# Tuning a minibinder against a JAB domain-containing protein

The target, a JAB domain-containing protein from Pirellulaceae (possibly one domain of it): MLFPYEYWSECGKFGLQIPEKQQGELISFCRNAGSIETGGILLGRYVEADSCALVTIVTGPPPDSRQTSSAFDRGVNGLQQLLDRLWTKNEAYYLGEWHYHPAQVPTASPQDKLQMQSIAGSQDYACPEPLLVIVSHGGNTTEFHLAVSVHRSKMQPIALK

The starting 63-residue minibinder: VDVDAMTHRERIRYFNPRLADIKARIAAADGDDRDELEEEYRELKDEMAEYPLAGKGGKFPRI

Backbone model:
């Protein structure tokens, strides 16, 4: 297991579980991206009396995404059809976002925080507490680091550990 | 109950237990009782389909 399976806020109100398979997929996307930022969305189910998000699907970047060594602007192509299919079948739901920052510590940038606050405030997402997973290696390509946070509109993000 | 006012998480919490309950009752039923429960299940699924995570007819929104 590359990272802990389970993450919780200090207050115990917000949880995230990332199974070994999905952790491996995250790392594979990051290795394939190399020195370029990448990311996608997290899909899954709520467990533990709806206090914890269980990730069951990790996407790569939609083909209309903008990716540079210092920026990731997530596109949307294909996501609507995927979300509609999973919703109709009661299989998996939107949980949040993930980003890869290749040469930094696993921290959300000011732009990442603004994007997450925009999602949290959006009636189209209707998801006021989206999760963010940041993956980085900080210049050590043999060792990846992962940070989890929950975001809410007009509030500071809360780290999950 | 005003589903229009719910967050996506609240809608999941509303629909999933109700769908699971009807499905369990279908498994235990036969004949006309089962047919009525299957119609009830379909109607609840149709209501749920009105509330996709992304807006109807649109793309998943950009940030």
């Amino acid at each position: 297991m590359l990272f802990p399976y389970e993450y919780w806020s200090e207050c115990g109100k917000f949880g995230l579980q990332i199974p070994e398979k999905q952790q491996g997929e995250l790392i594979s996307f990051c290795r394939n991206a190399g020195s370029i930022e990448t990311g996608g969305i997290l899909l899954g189910r709520y467990v533990e009396a709806d206090s914890c998000a269980l990730v069951t699907i990790v996407t790569g970047p939609p083909p209309d995404s903008r990716q540079t060594s210092s920026a990731f602007d997530r596109g949307v192509n294909g996501l609507q059809q995927l979300l509609d299919r999973l919703w109709t079948k009661n299989e998996a739901y939107y949980l949040g976002e993930w980003h890869y920052h290749p040469a930094q510590v696993p921290t959300a940038s000011p732009q990442d925080k603004l994007q997450m606050q925009s999602i949290a405030g959006s009636q189209d997402y209707a998801c006021p507490e989206p999760l963010l997973v940041i993956v980085s290696h900080g210049g050590n390509t043999t060792e990846f680091h992962l940070a989890v946070s929950v975001h809410r509109s007009k509030m500071q993000p809360i780290a999950l550990k | 109950v005003d589903v229009d006012a719910m967050t996506h998480r609240e809608r999941i919490r509303y629909f999933n237990p109700r769908l699971a309950d009807i499905k369990a009752r279908i498994a235990a039923a036969d004949g006309d009782d089962r047919d009525e429960l299957e119609e009830e299940y379909r109607e609840l699924k149709d209501e749920m389909a009105e509330y996709p995570l992304a807006g109807k007819g649109g793309k998943f929104p950009r940030i």

The target site included helical residues such as Gln80, Leu83, Asp84, Trp87 and Tyr125, the strand residues Tyr46 and Tyr94, and loops bearing Asp50, Tyr93 and Pro128. It thus mixed aromatic surfaces with acidic groups.

All structures and binding effects described here were computed, and none was measured. Each round made substitutions in the incumbent, the best binder so far, and was compared with it.

## Round 1: Met48Leu

Met48Leu, in the binder's second helix, was disfavored by the calculation. Leucine is shorter and less flexible than methionine, but neither the starting design nor this variant was placed reliably on the target, so contacts could not explain the result.

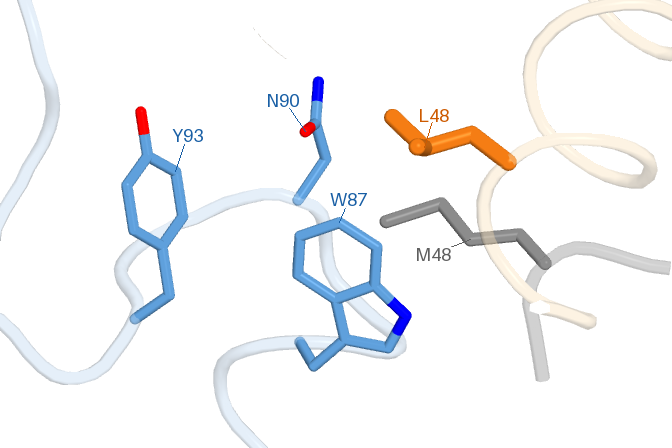
Met48Leu with target Trp87, Asn90 and Tyr93, showing the old side chain in gray, the new in orange and target residues in blue. Dashes in these pictures mark polar contacts in a single prediction; only those that persist from model to model count as bonds in the text.

## Round 2: Arg9Glu, Ile12Val, Leu53Ile

With Arg9Glu and Ile12Val in the first helix and Leu53Ile in the C-terminal loop, predicted affinity fell. A charge was reversed and two hydrophobic side chains were reshaped, while the binding mode remained uncertain.

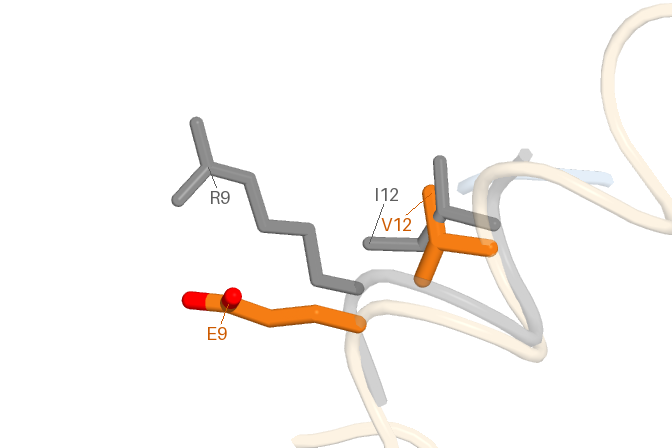
Arg9Glu and Ile12Val, with the old binder overlaid on the new pose and no target residue near enough to draw.

## Round 3: Leu53Lys, Phe60His, Arg62Tyr

The loop substitutions Leu53Lys, Phe60His and Arg62Tyr were disfavored by the calculation. They moved a positive charge along the chain and made position 60 more polar, without yielding a dependable pose.

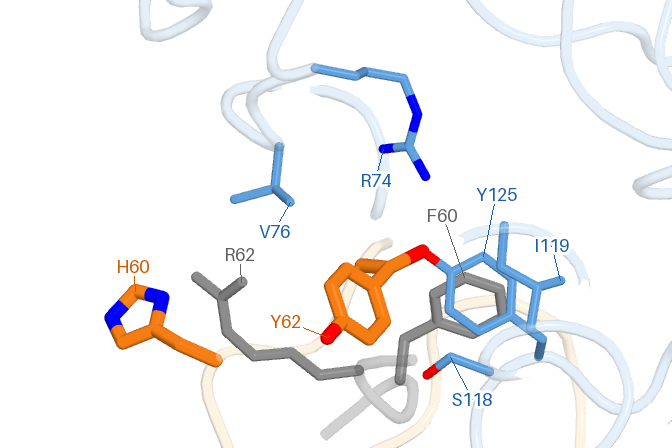
Phe60His and Arg62Tyr, overlaid on the new pose, with target Arg74, Val76, Ile119 and Tyr125.

## Round 4: Ile12Val, Tyr51His, Arg62Tyr

Combining Ile12Val, Tyr51His and Arg62Tyr lowered predicted affinity. Each helix received a smaller side chain and the loop lost a charge, but no trustworthy interface emerged to explain the drop.

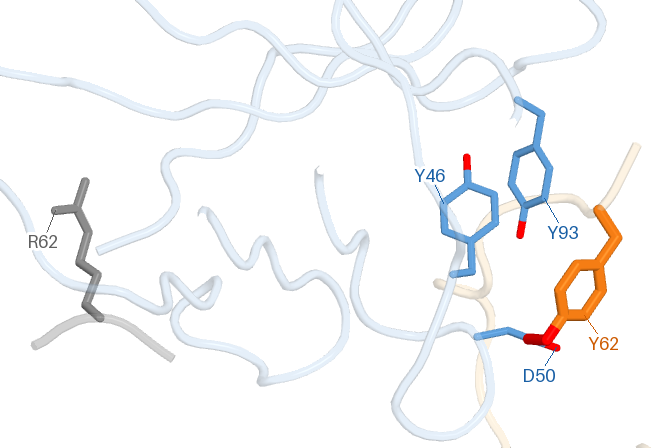
Arg62Tyr, overlaid on the new pose, with target Tyr46, Asp50 and Tyr93.

## Round 5: Ile12Met, Phe60Arg, Ile63Ser

For Ile12Met, Phe60Arg and Ile63Ser, predicted affinity fell. Two hydrophobic residues in the binder's tail became charged or polar, and its placement stayed unresolved.

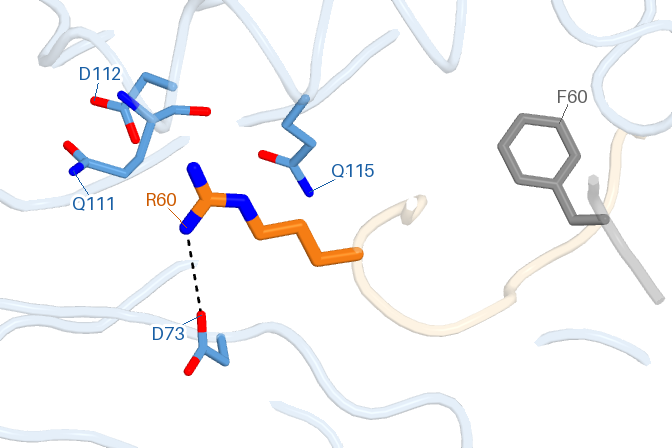
Phe60Arg, overlaid on the new pose, with target Asp73, Gln111, Asp112 and Gln115.

## Round 6: Tyr51Asp

The calculation disfavored Tyr51Asp. Aspartate removed a ring from the second helix and is a poor helix former, though without a reliable complex the cause remained unknown.

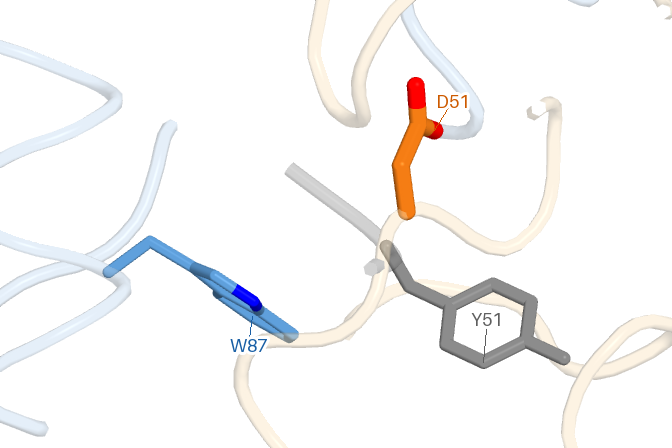
Tyr51Asp with target Trp87.

## Round 7: Thr7Arg, Ile12Val, Leu53Met

Thr7Arg, Ile12Val and Leu53Met together reduced predicted affinity. An added charge just before the first helix, plus two conservative swaps, left the docking ambiguous.

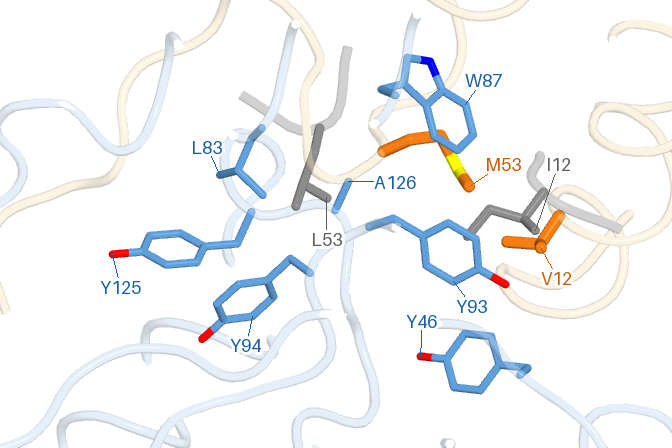
Leu53Met and Ile12Val with target Tyr46, Leu83, Trp87 and Tyr93.

## Round 8: Asn16Ser

Asn16Ser left predicted affinity essentially unchanged. One small polar residue replaced another in the first helix, and the pose was still undetermined.

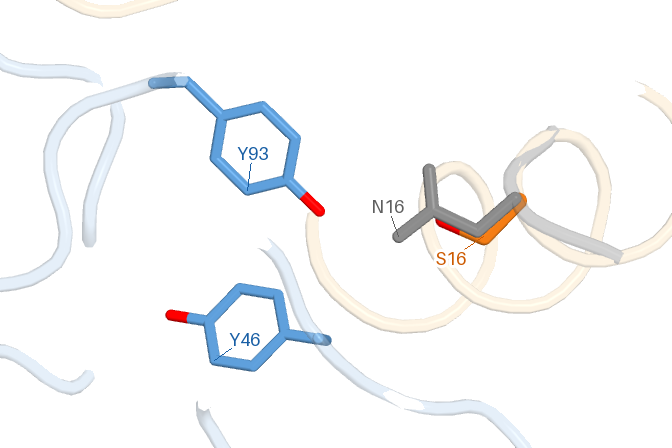
Asn16Ser, overlaid on the new pose, with target Tyr46 and Tyr93.

## Round 9: Arg9Val

Arg9Val was disfavored by the calculation. It exchanged a long, positive side chain for a short, branched one less suited to helices. No credible contacts were available to interpret, and the starting design remained the incumbent.

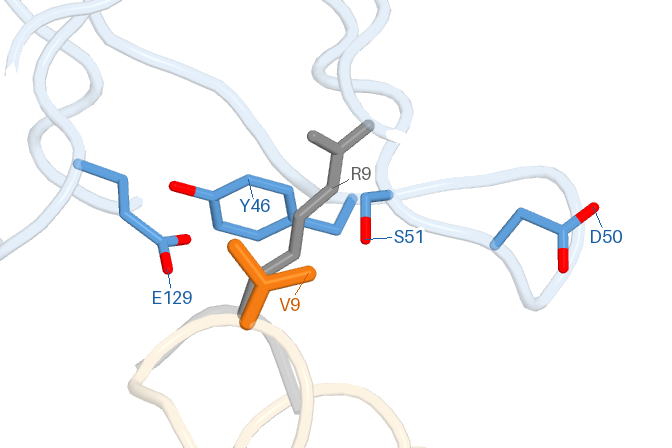
Arg9Val, overlaid on the new pose, with target Tyr46, Asp50, Ser51 and Glu129.

## Round 10: Pro52Phe, Leu53Lys, Ala54Pro

With Pro52Phe, Leu53Lys and Ala54Pro, predicted affinity rose sharply, and the variant became the incumbent. A well-defined interface appeared for the first time.

Phe52, at the end of the second helix, rested against target Trp87 and Tyr93, offering a ring to an aromatic patch. In the adjoining loop, Lys53 lay along target Trp87 and formed a salt bridge with Asp84, using both its hydrocarbon stem and its charged tip. Pro54 nestled against target Leu83 and Tyr94.

Shifting the proline may also have let the helix finish cleanly while stiffening the loop. Because the substitutions arrived together, none could claim the gain alone.

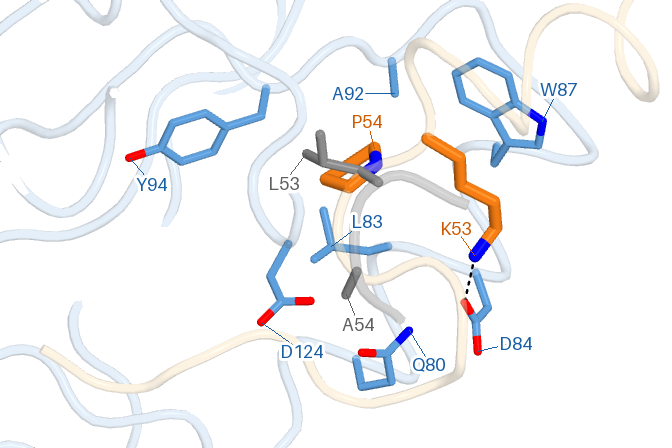
Ala54Pro and Leu53Lys with target Leu83, Asp84, Trp87 and Tyr94.

## Round 11: Lys53Tyr

Lys53Tyr made no clear difference to predicted affinity, so lysine stayed. Tyrosine kept the contacts with target Asp84 and Trp87, replacing the salt bridge with a hydrogen bond. Polar contacts from the binder's first helix also rearranged. Position 53 apparently did not need a charge if it could both cover the tryptophan and donate a hydrogen bond.

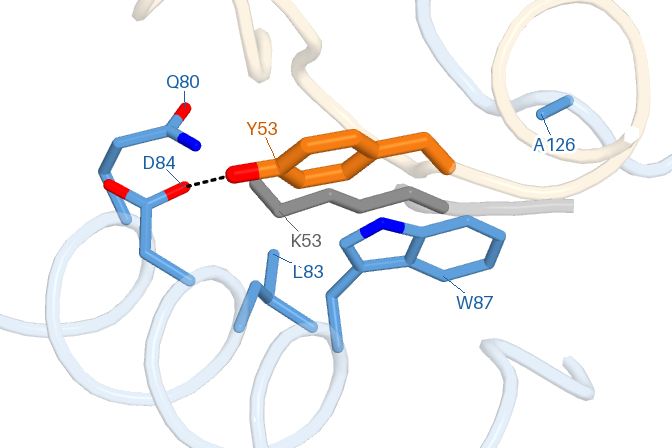
Lys53Tyr with target Gln80, Leu83, Asp84 and Trp87.

## Round 12: Pro54Arg

Predicted affinity fell steeply with Pro54Arg. Arginine still touched target Tyr94, reached Tyr125 and made a backbone hydrogen bond to Gln80, but gave up Leu83. Farther away, binder Arg9 lost its salt bridge to target Asp50. A flexible, charged residue was probably a poor replacement for a rigid ring on this hydrophobic patch.

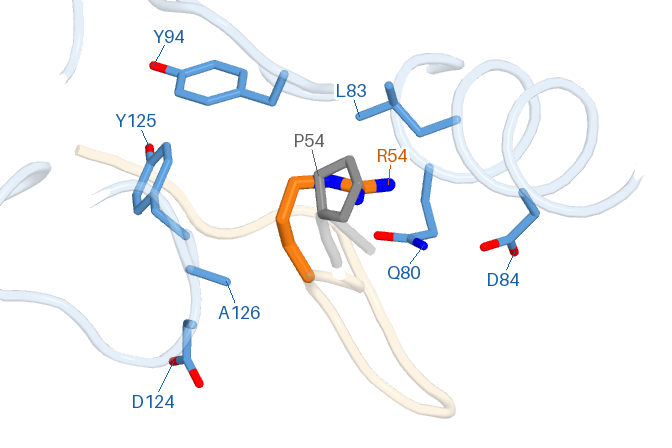
Pro54Arg with target Gln80, Leu83, Tyr94 and Tyr125.

## Round 13: Tyr51Trp, Phe52Tyr, Pro54Asp

Tyr51Trp, Phe52Tyr and Pro54Asp were strongly disfavored by the calculation. The complex was no longer reliably defined. Binder Tyr51 had only grazed target Ala126, whereas Phe52 and Pro54 had sat against hydrophobic side chains. Bringing a negative charge to target Leu83 and Tyr94 was a plausible cause, but the substitutions could not be separated.

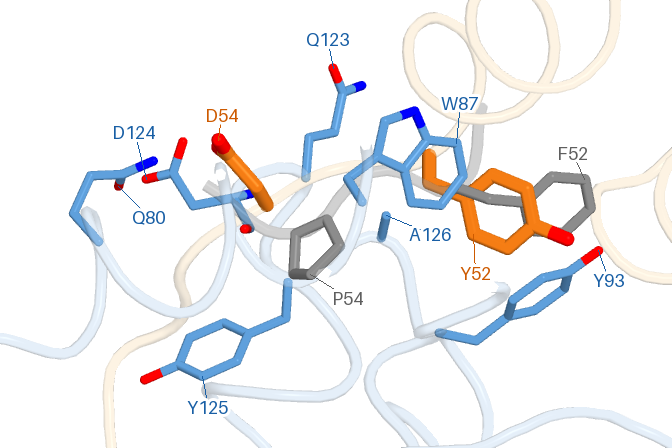
Phe52Tyr and Pro54Asp, overlaid on the earlier design's pose, with target Gln80, Trp87, Tyr93 and Tyr125.

## Round 14: Pro54Tyr

Pro54Tyr lowered predicted affinity. Tyrosine retained target Leu83 and Tyr94, added Leu43, Tyr93 and Tyr125, and hydrogen-bonded to the Ala92 backbone. Meanwhile, binder Lys45 lost its packing against target Trp87. Broader contact was therefore not enough. Together with round 12, this suggested that proline's compact shape or backbone constraint mattered.

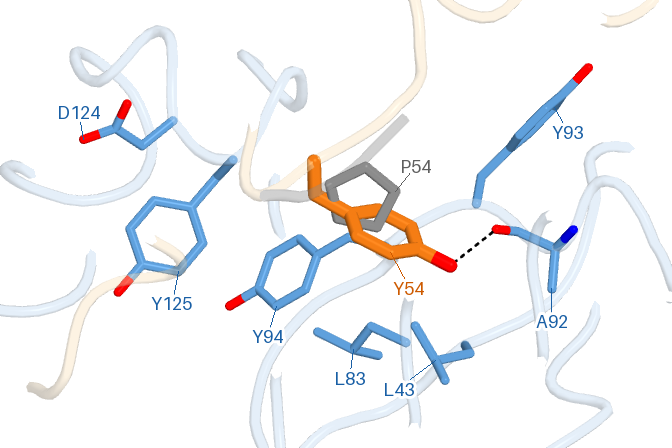
Pro54Tyr with target Leu43, Leu83, Ala92, Tyr93 and Tyr94.

## Round 15: Arg13Glu, Ala49Leu, Tyr51Phe

Arg13Glu, Ala49Leu and Tyr51Phe produced a large fall in predicted affinity. In the second helix, Leu49 extended alanine's contact with target Trp87 to Tyr93, and Phe51 stayed peripheral.

In the first helix, Glu13 made no lasting contact where arginine had paired with target Asp50. Binder Arg9 and Ile12 also let go of that aspartate. Repulsion between like charges was a likely explanation, although Arg13Glu was not tried alone.

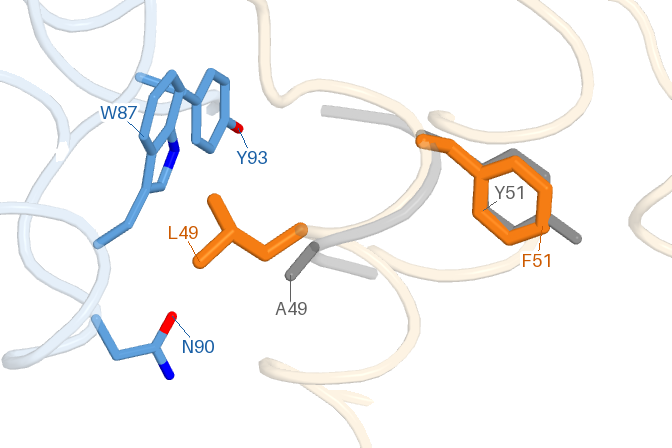
Ala49Leu and Tyr51Phe, overlaid on the new pose, with target Trp87, Asn90 and Tyr93.

## Round 16: Gly58Tyr

The calculation disfavored Gly58Tyr. Like glycine, the tyrosine merely brushed target Gln80. The backbones of binder Gly55 and Lys59 lost their hydrogen bonds to that glutamine, although Pro54 gained one. Glycine may have permitted a loop shape that the larger residue could not easily adopt.

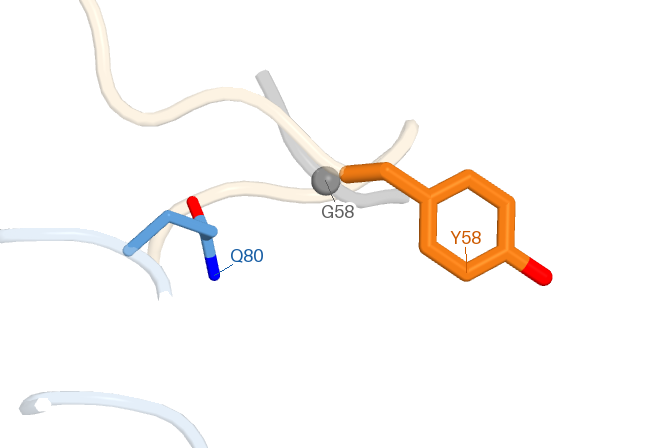
Gly58Tyr with target Gln80.

## Round 17: His8Phe

His8Phe raised predicted affinity and was carried into the new incumbent. In the first helix, histidine had leaned on target Pro128. Phenylalanine kept that contact and added target Tyr46, while binder Ile63 lost touch with target Ile119. A nonpolar ring probably suited the surface between proline and tyrosine better than the polar imidazole.

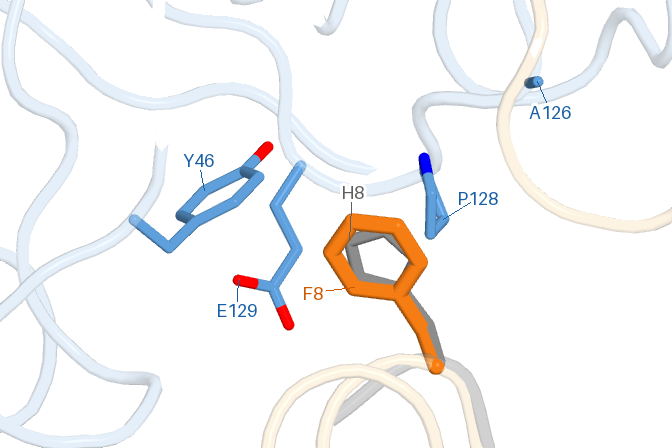
His8Phe with target Tyr46, Ala126, Pro128 and Glu129.

## What the predictions favor

The best design carried His8Phe, Pro52Phe, Leu53Lys and Ala54Pro, and its predicted affinity was far above that of the start.

Its sequence: VDVDAMTFRERIRYFNPRLADIKARIAAADGDDRDELEEEYRELKDEMAEYFKPGKGGKFPRI

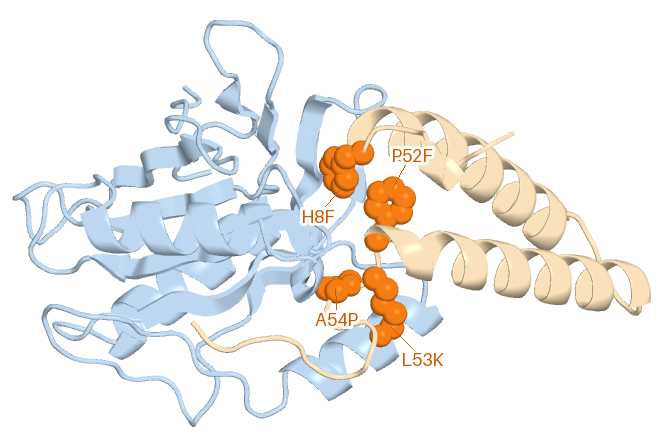
The final complex, with the target pale blue, the binder pale orange and side chains that differ from the start as orange spheres.

The predictions favored hydrophobic cover for target Trp87 and Tyr93, supplied by binder Met48 and Phe52, with Ala49 also against the tryptophan. Position 53 accepted lysine or tyrosine, each able to pack there and bond to target Asp84. Position 54 did best with compact, rigid proline against target Leu83 and Tyr94.

In the first helix, the favored design placed Phe8 against target Tyr46 and Pro128, with Ile12 also on Tyr46. Positive Arg9 and Arg13 paired with target Asp50, and Arg9 also reached Glu129.

In the tail, binder Phe60 lay against target Leu79, Leu83, Tyr94 and Tyr125, Arg62 paired with target Asp64, and the backbone bonded to target Gln80 and Arg74. Positions 60 and 62 were never varied alone, so their roles were inferred from the model.

The predictions argued against charge or bulk at binder position 54, a large side chain in place of Gly58 and, less certainly, an acidic residue facing target Asp50.